# Substitutions in a minibinder against a YgiT-type zinc finger domain protein

Target, a YgiT-type zinc finger domain protein from Paenibacillaceae: MKCIWCETEAAIEGVQDCYWVTPDGKNTVHIQDIPSVDCPNCYDKFVPEDTSQKIDDALYLNDISSLGTKFTYEQLLQAPRINMFKAKSE

Starting minibinder, 66 residues: DIPMIEEMIKTTKEMNMALRRAQSEVRKRDASKKSEEMLIALIIIKVKLQFLLRKLLKLLEIAENN

This is the structural model for those sequences.
């Protein structure tokens, strides 16, 4: 697969931990075991675009209150959707 | 302007390499709380650089199609 940093086609699948700023910019979370790309040519890593979007969507829309500030990618995606409209009775 | 976008892409990649070197240098120090906080900050910045690179690559694609 293609590395975004050096454009080699020899990049391979892996996982990494990231410290991720939430979409509102107010919080930082430690997300473990994110499906990532590992480049044997430049020795760097990155998170694929679709995976990055899933992380941002889940941080915005899912209820992660029970997860704390350190959790796995799978825990983030499996967290229940926030019921924001239920809190606005009336 | 394609050449300006290409220069920004090159600069972003160079910044990413510099951050990798900074992480290596911090890891050579003791495992203090301040060193850990520095490593976390460098990781956060590297995540933001990949988002920037993606935006620049999209801008280049747009410019090349016009």
């Amino acid at each position: 697969m293609k590395c975004i940093w050096c454009e080699t086609e020899a990049a391979i699948e892996g996982v990494q931990d990231c410290y991720w700023v939430t979409p509102d910019g107010k919080n930082t979370v430690h997300i473990q075991d994110i499906p990532s790309v590992d480049c044997p040519n430049c020795y760097d890593k990155f998170v694929p675009e679709d995976t990055s979007q899933k992380i941002d969507d889940a941080l915005y829309l899912n209820d992660i209150s029970s997860l704390g500030t350190k959790f796995t990618y799978e825990q983030l995606l499996q967290a229940p959707r926030i019921n924001m409209f239920k809190a606005k009775s009336e | 302007d394609i050449p300006m976008i290409e220069e920004m892409i090159k600069t972003t990649k160079e910044m990413n390499m510099a951050l990798r070197r900074a992480q290596s240098e911090v890891r050579k120090r003791d495992a203090s709380k301040k060193s850990e906080e520095m490593l976390i900050a460098l990781i956060i910045i590297k995540v933001k650089l990949q988002f920037l690179l993606r935006k620049l690559l999209k801008l280049l694609e747009i410019a090349e199609n016009n």

The site on the target combined exposed aromatic residues (Trp5, Tyr19, Trp20, Phe46) with acidic ones (Glu7, Asp44, Glu49, Asp56), and the binder met it with two helices. All structures and binding outcomes described here were computed, not measured. Each trial altered the parent sequence, meaning the best design up to that point.

Trial 1. Lys13 to Ser and Asn16 to Tyr altered the binder's first helix. Both original residues lay against target Trp5; Lys13 also formed a salt bridge with target Glu7, and Asn16 a hydrogen bond with target Asp44. The pair was predicted to weaken affinity. No reliable binding pose emerged, and the two effects could not be separated.

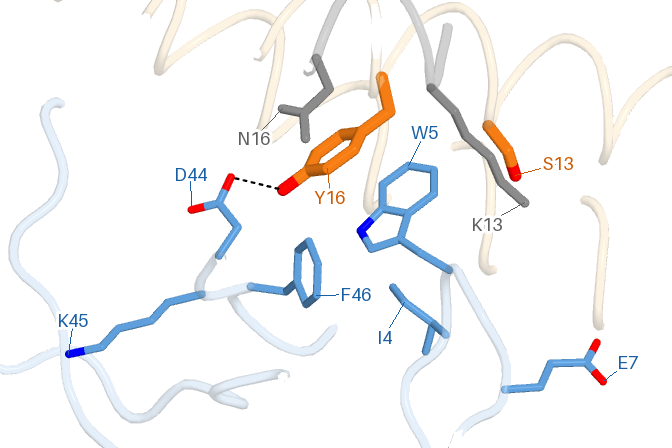
Asn16 to Tyr and Lys13 to Ser near target Trp5, Glu7 and Asp44, with old side chains gray, new ones orange and target residues blue. The close-ups each come from a single predicted structure, whose polar contacts are dashed; only those that persist from model to model count as bonds in the text.

Trial 2. Lys46 to Gly removed a second-helix side chain that formed a salt bridge with target Asp44. The variant's affinity was estimated to be lower than that of the parent sequence. Its placement was uncertain; losing the charge pair probably mattered, and glycine may also have loosened the helix.

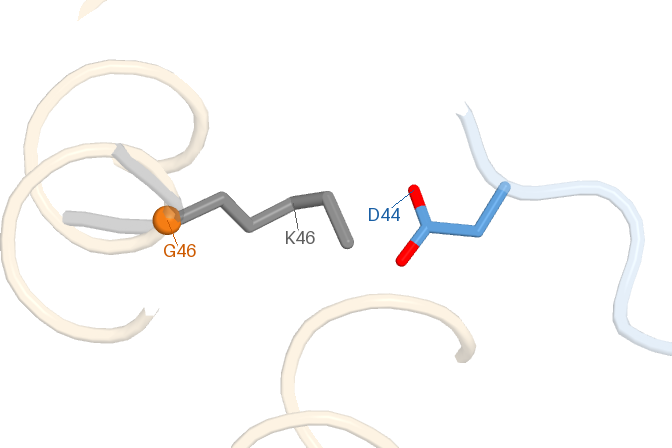
Lys46 to Gly beside target Asp44.

Trial 3. Lys13 to Ile, Gln50 to Met and Arg54 to Lys came together. On the target, Lys13 had contacted Trp5 and Glu7, Gln50 had touched Trp5 and Phe46, and Arg54 had reached Pro48 and Glu49. Gln50 and Arg54 had also hydrogen-bonded to the target's Val47 backbone. Under these substitutions, predicted affinity went down. There was no dependable pose to show which loss mattered.

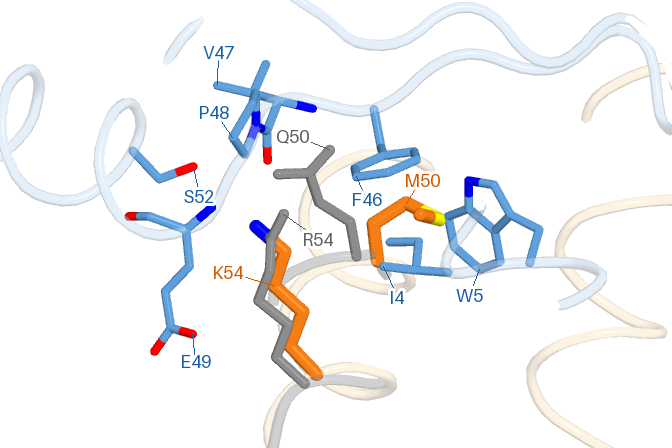
Gln50 to Met and Arg54 to Lys, overlaid on the parent pose near target Trp5, Phe46 and Val47.

Trial 4. Ile40 to Ser and Ile44 to Met replaced residues resting on target Tyr19, with Ile44 also touching target Thr28. Modelling suggested a less potent binder than the parent sequence. The complex was poorly defined, though serine would plausibly cover the tyrosine ring less well.

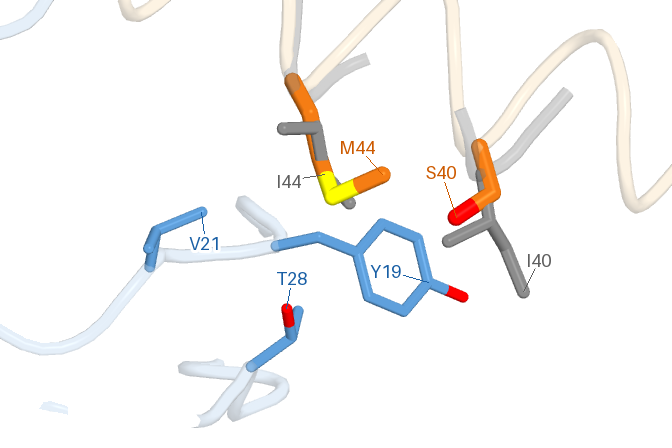
Ile44 to Met and Ile40 to Ser near target Tyr19, Val21 and Thr28.

Trial 5. Arg54 to Val shortened a residue that hydrogen-bonded to the target's Val47 backbone and lay along its Pro48 and Glu49. This left predicted affinity about as it was, and the parent sequence was retained. Valine touched only Glu49, suggesting that arginine's other contacts were dispensable.

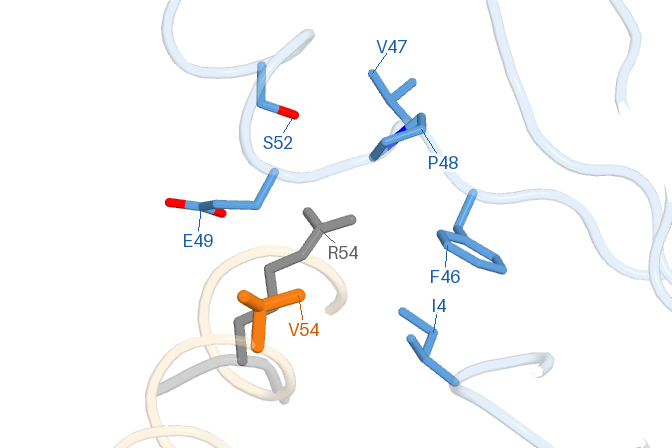
Arg54 to Val near target Val47, Pro48 and Glu49.

Trial 6. Arg20 to Lys, Ile43 to Asp and Val47 to Gln were combined. Arg20 had grazed target Cys42, Tyr43 and Asp44; Ile43 had touched target Cys18 and Tyr19, and binder Val47 target Cys18 and Trp20. Estimated affinity was close to that of the parent sequence, which stayed. Lys20 gained a salt bridge to Asp44 and a hydrogen bond to the Cys42 backbone, while Asp43 bonded to the Tyr19 backbone. Binder Gln47 and Phe51 both lacked contact with Trp20, so lost packing may have offset the polar gains.

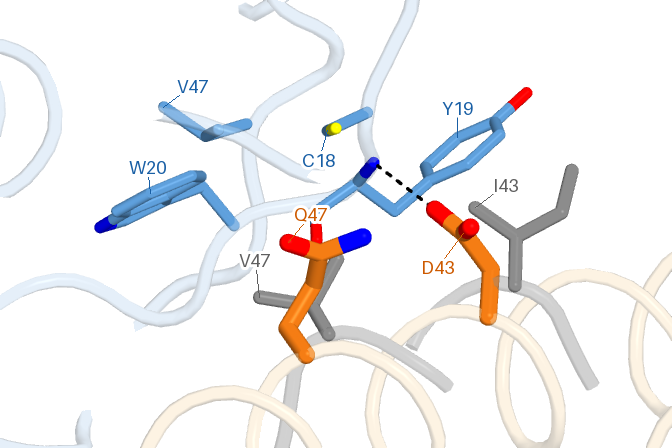
Val47 to Gln and Ile43 to Asp near target Cys18, Tyr19 and Trp20.

Trial 7. Lys48 to Met accompanied Gln50 to Phe. Lys48 had only brushed target Val21, whereas Gln50 had engaged target Trp5, Phe46 and Val47. Under this pair, computed affinity fell. The binder could not be placed reliably; phenylalanine may have been too bulky beside the target's rings.

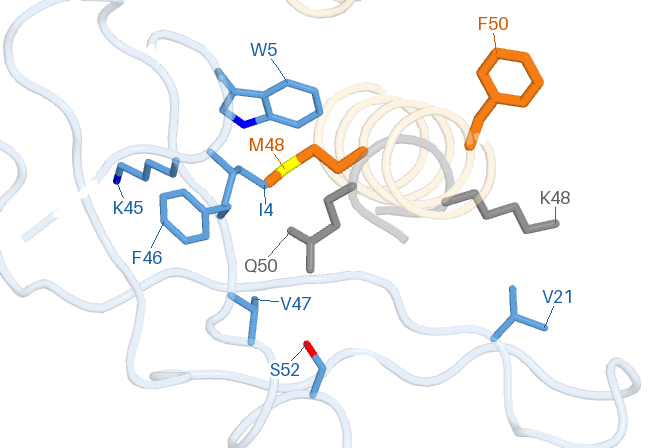
Gln50 to Phe and Lys48 to Met, overlaid on the parent pose near target Trp5, Val21 and Phe46.

Trial 8. Phe51 to His and Leu53 to Asp replaced hydrophobic residues, the first touching target Trp20 and Ser52, the second target Ile4 and Trp5. They were expected to render the binder less potent. No clear pose resulted, but burying a carboxylate against Ile4 and Trp5 would likely be costly.

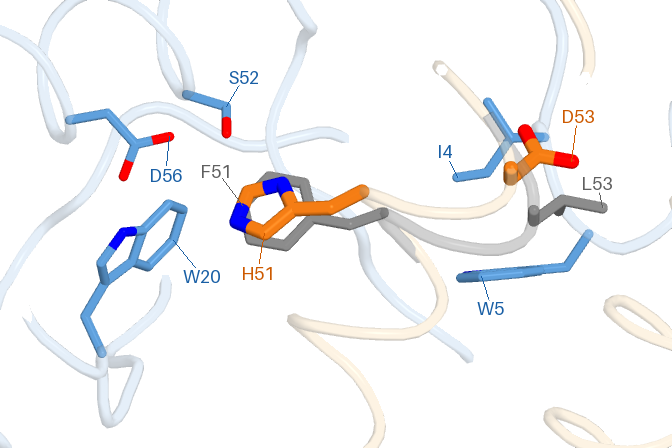
Phe51 to His and Leu53 to Asp near target Ile4, Trp5 and Trp20.

Trial 9. Asn16 to Val removed an amide that lay against target Trp5 and hydrogen-bonded to target Asp44. This weakened predicted affinity and left the binding geometry unresolved. Valine's inability to make that bond, or its poor fit in helices, could have been responsible.

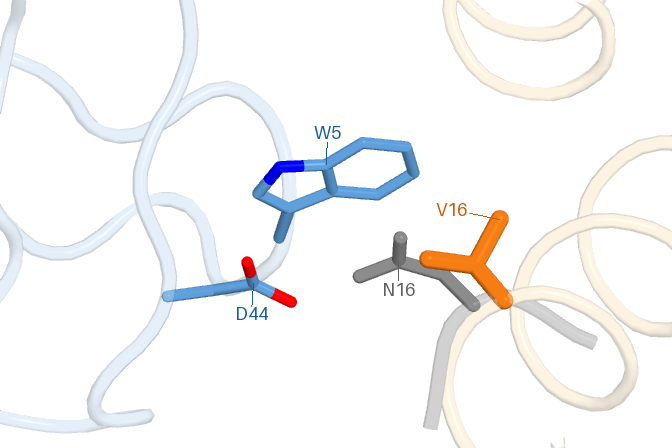
Asn16 to Val, overlaid on the parent pose near target Trp5 and Asp44.

Trial 10. Ile44 to Val trimmed a residue touching target Tyr19 and Thr28, and Gln50 to Phe enlarged one beside target Trp5, Phe46 and Val47. The variant's estimated affinity was below that of the parent sequence, with no trustworthy pose. Binder Phe50 was again a suspect, although it was not tested alone.

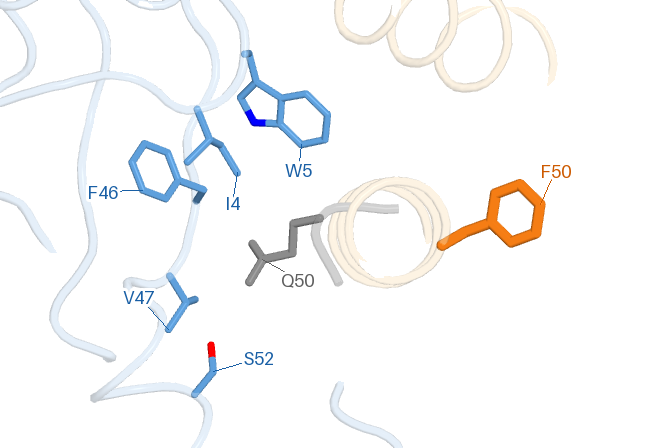
Gln50 to Phe, overlaid on the parent pose near target Trp5, Phe46 and Val47.

Trial 11. Lys46 to Arg exchanged the salt-bridge partner of target Asp44. Under this substitution, modelled affinity held steady, and the parent sequence was kept. Arginine made the same bridge, suggesting that either positive side chain could serve.

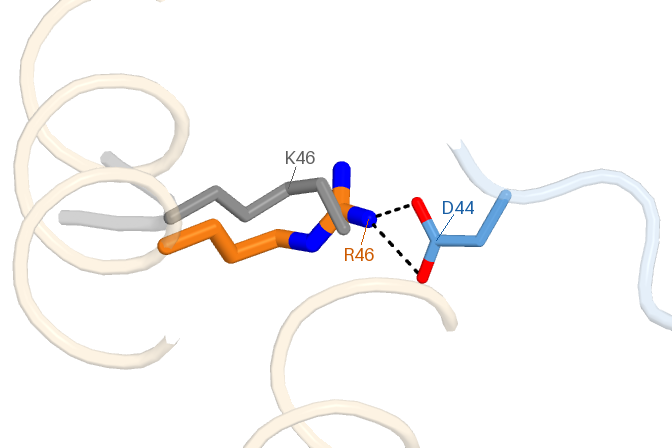
Lys46 to Arg beside target Asp44.

Trial 12. Lys13 to Phe, Asn16 to Met and Leu49 to Tyr all bordered target Trp5, which Leu49 had scarcely reached. Lys13 and Asn16 had also paired with target Glu7 and Asp44. The calculations pointed to a less potent binder. Its position was uncertain, but losing both polar interactions offered a plausible reason.

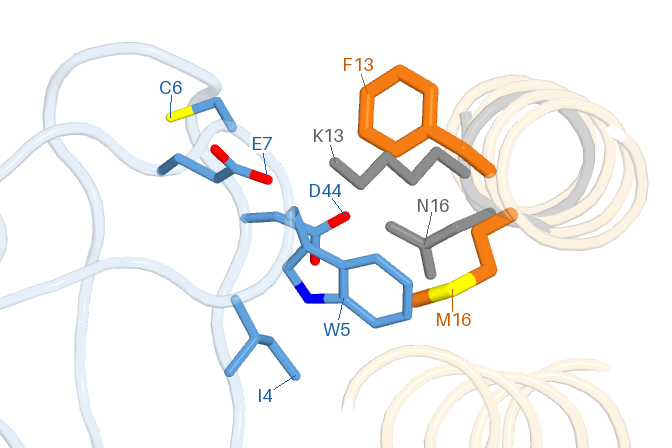
Lys13 to Phe and Asn16 to Met, overlaid on the parent pose near target Trp5, Glu7 and Asp44.

Trial 13. Ile43 to Asn replaced a residue lying against target Cys18 and Tyr19. It improved predicted affinity, and the variant became the parent sequence. Asparagine still touched Tyr19 and added a hydrogen bond to its backbone, probably satisfying an exposed polar group on that strand. Aspartate had bonded there without net gain in trial 6, perhaps because of its charge or the accompanying substitutions.

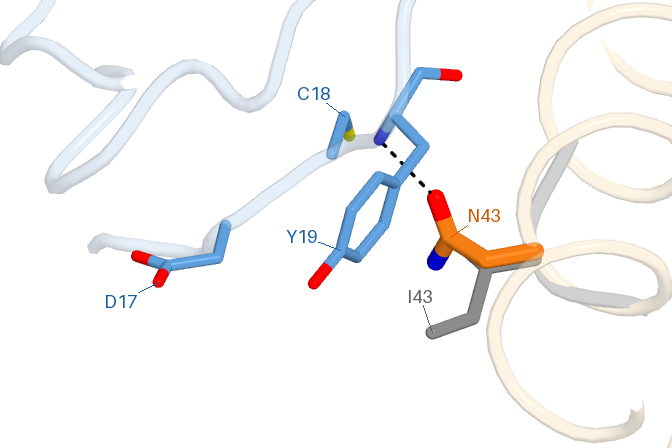
Ile43 to Asn near target Asp17, Cys18 and Tyr19.

Trial 14. Lys46 to Thr altered the residue salt-bridged to target Asp44. Affinity was estimated to be lower than that of the new parent sequence. Threonine made no lasting target contact. Together with the glycine and arginine results, this implied that the position needed a long, positive side chain.

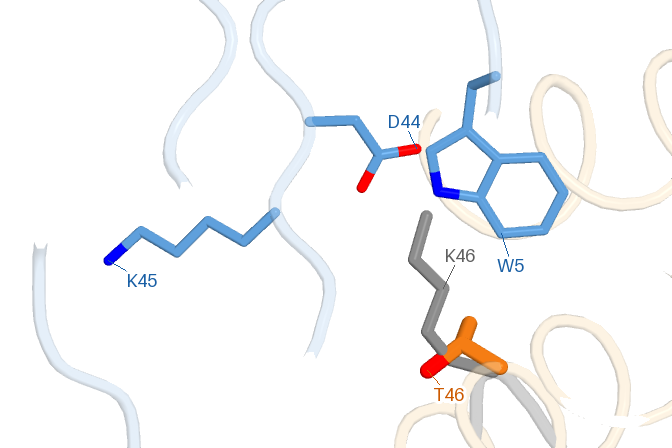
Lys46 to Thr near target Trp5, Asp44 and Lys45.

Trial 15. Gln50 to Leu was paired with Phe51 to Lys. Gln50 had touched target Ile4, Trp5 and Phe46 and bonded to the target's Val47 backbone; Phe51 had touched target Trp20 and Ser52. Under the pair, predicted affinity went up, and both were carried forward. Leu50 lost the hydrogen bond but kept most of the packing, while Lys51 stayed against Trp20 and formed a salt bridge with target Asp56. That bridge may have helped, though neither substitution was isolated.

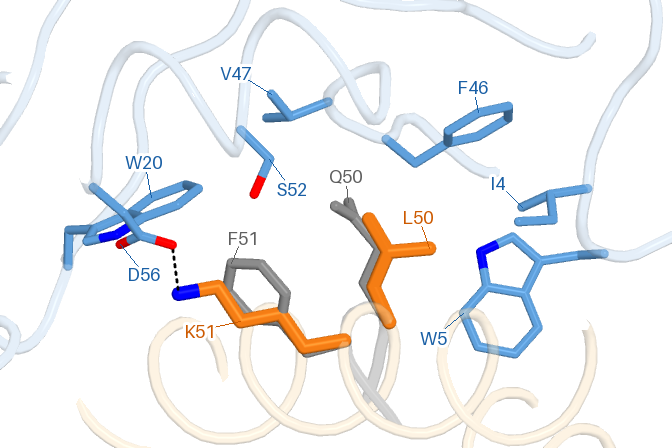
Gln50 to Leu and Phe51 to Lys near target Trp5, Trp20, Phe46 and Asp56.

Trial 16. Arg20 to Leu, Lys46 to Arg and Leu57 to Glu came together. In this parent sequence, Arg20 hydrogen-bonded to the backbone of target Cys42 and Tyr43 and, like Lys46, bridged to target Asp44; Leu57 touched target Ile4. The set was predicted to render the binder far less potent. No credible pose remained. Since Arg46 had been tolerated alone, the likelier causes were leucine beside an acid, glutamate beside a hydrophobic residue, or both.

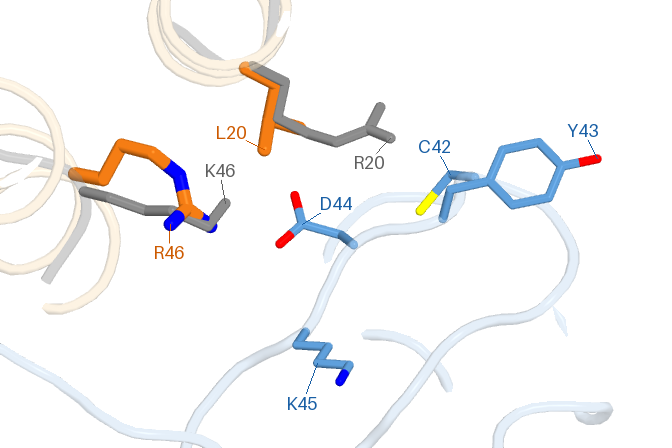
Arg20 to Leu and Lys46 to Arg, overlaid on the parent pose near target Cys42, Tyr43 and Asp44.

Trial 17. Arg20 to Asn shortened the residue engaging target Cys42, Tyr43 and Asp44. It left computed affinity roughly unchanged and was not adopted. Asparagine hydrogen-bonded to Asp44, so a neutral polar contact apparently sufficed.

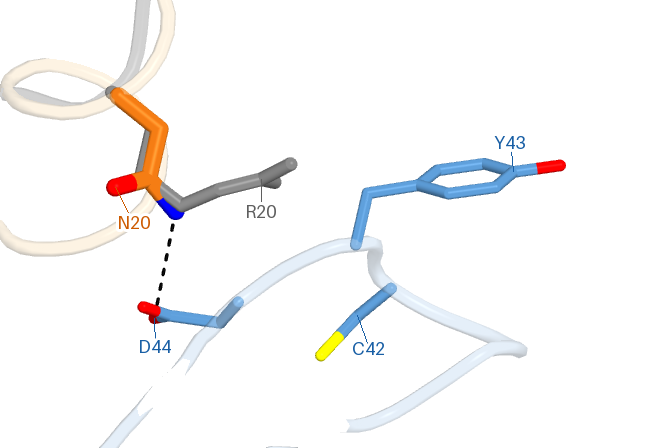
Arg20 to Asn near target Cys42, Tyr43 and Asp44.

Trial 18. Lys48 to Tyr, Leu50 to Gln and Arg54 to Tyr were combined. Lys48 had skimmed target Val21, Leu50 had touched target Ile4, Trp5 and Phe46, and Arg54 had contacted target Ile4, Val47, Pro48 and Glu49. The variant's estimated affinity exceeded that of the parent sequence, and all three were kept. Tyr48 settled against Val21, and Gln50 regained its bond to the target's Val47 backbone. Tyr54 preserved arginine's contacts and added a hydrogen bond to the Glu49 backbone. Any of these could have contributed.

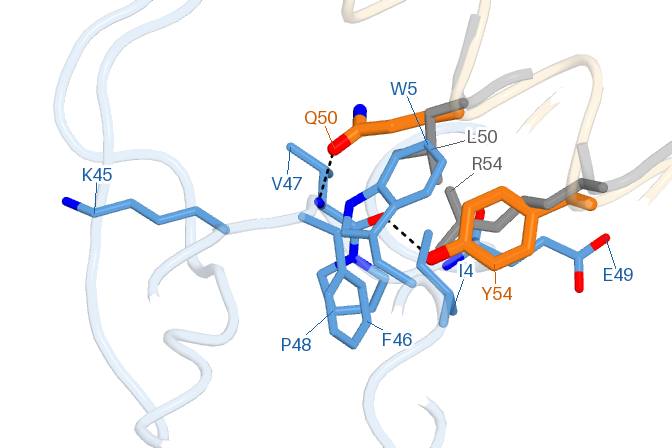
Arg54 to Tyr and Leu50 to Gln near target Trp5, Val47, Pro48 and Glu49.

The best design overall came from trial 18: DIPMIEEMIKTTKEMNMALRRAQSEVRKRDASKKSEEMLIALNIIKVYLQKLLYKLLKLLEIAENN

It differed from the start by Ile43 to Asn, Lys48 to Tyr, Phe51 to Lys and Arg54 to Tyr. It was predicted to bind far better than the start, with a confidently modelled interface.

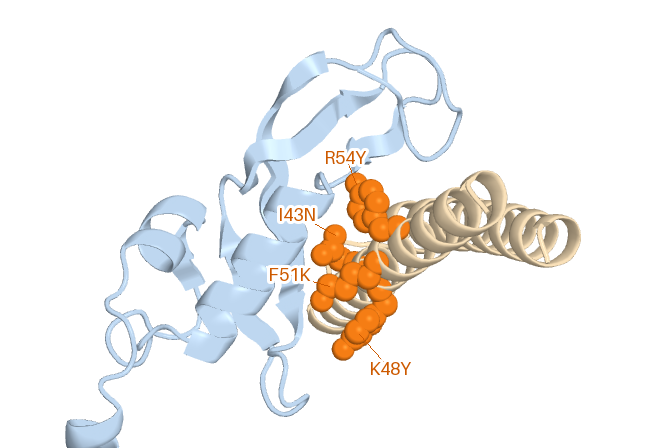
The final complex, with the target pale blue, the binder pale orange and side chains differing from the start as orange spheres.

Around target Trp5, Glu7 and Asp44, the predictions favored binder residues able to pair with the acids: Lys13, Asn16, a hydrogen-bond donor at 20 and a positive charge at 46. They favored hydrophobic cover from binder Ile40 and Ile44 on target Tyr19, binder Val47 on target Trp20, and binder Leu53 on target Ile4 and Trp5. Binder Asn43, Gln50 and Tyr54 supplied bonds to the target backbone, although leucine at 50 and valine at 54 were tolerated. Binder Lys51 reached target Asp56, and Tyr48 covered target Val21. Single substitutions argued against valine at 16 and short, uncharged residues at 46. Combined ones argued, less firmly, against phenylalanine at 50, hydrophobic residues at 13 or 20, and acids at 53 or 57.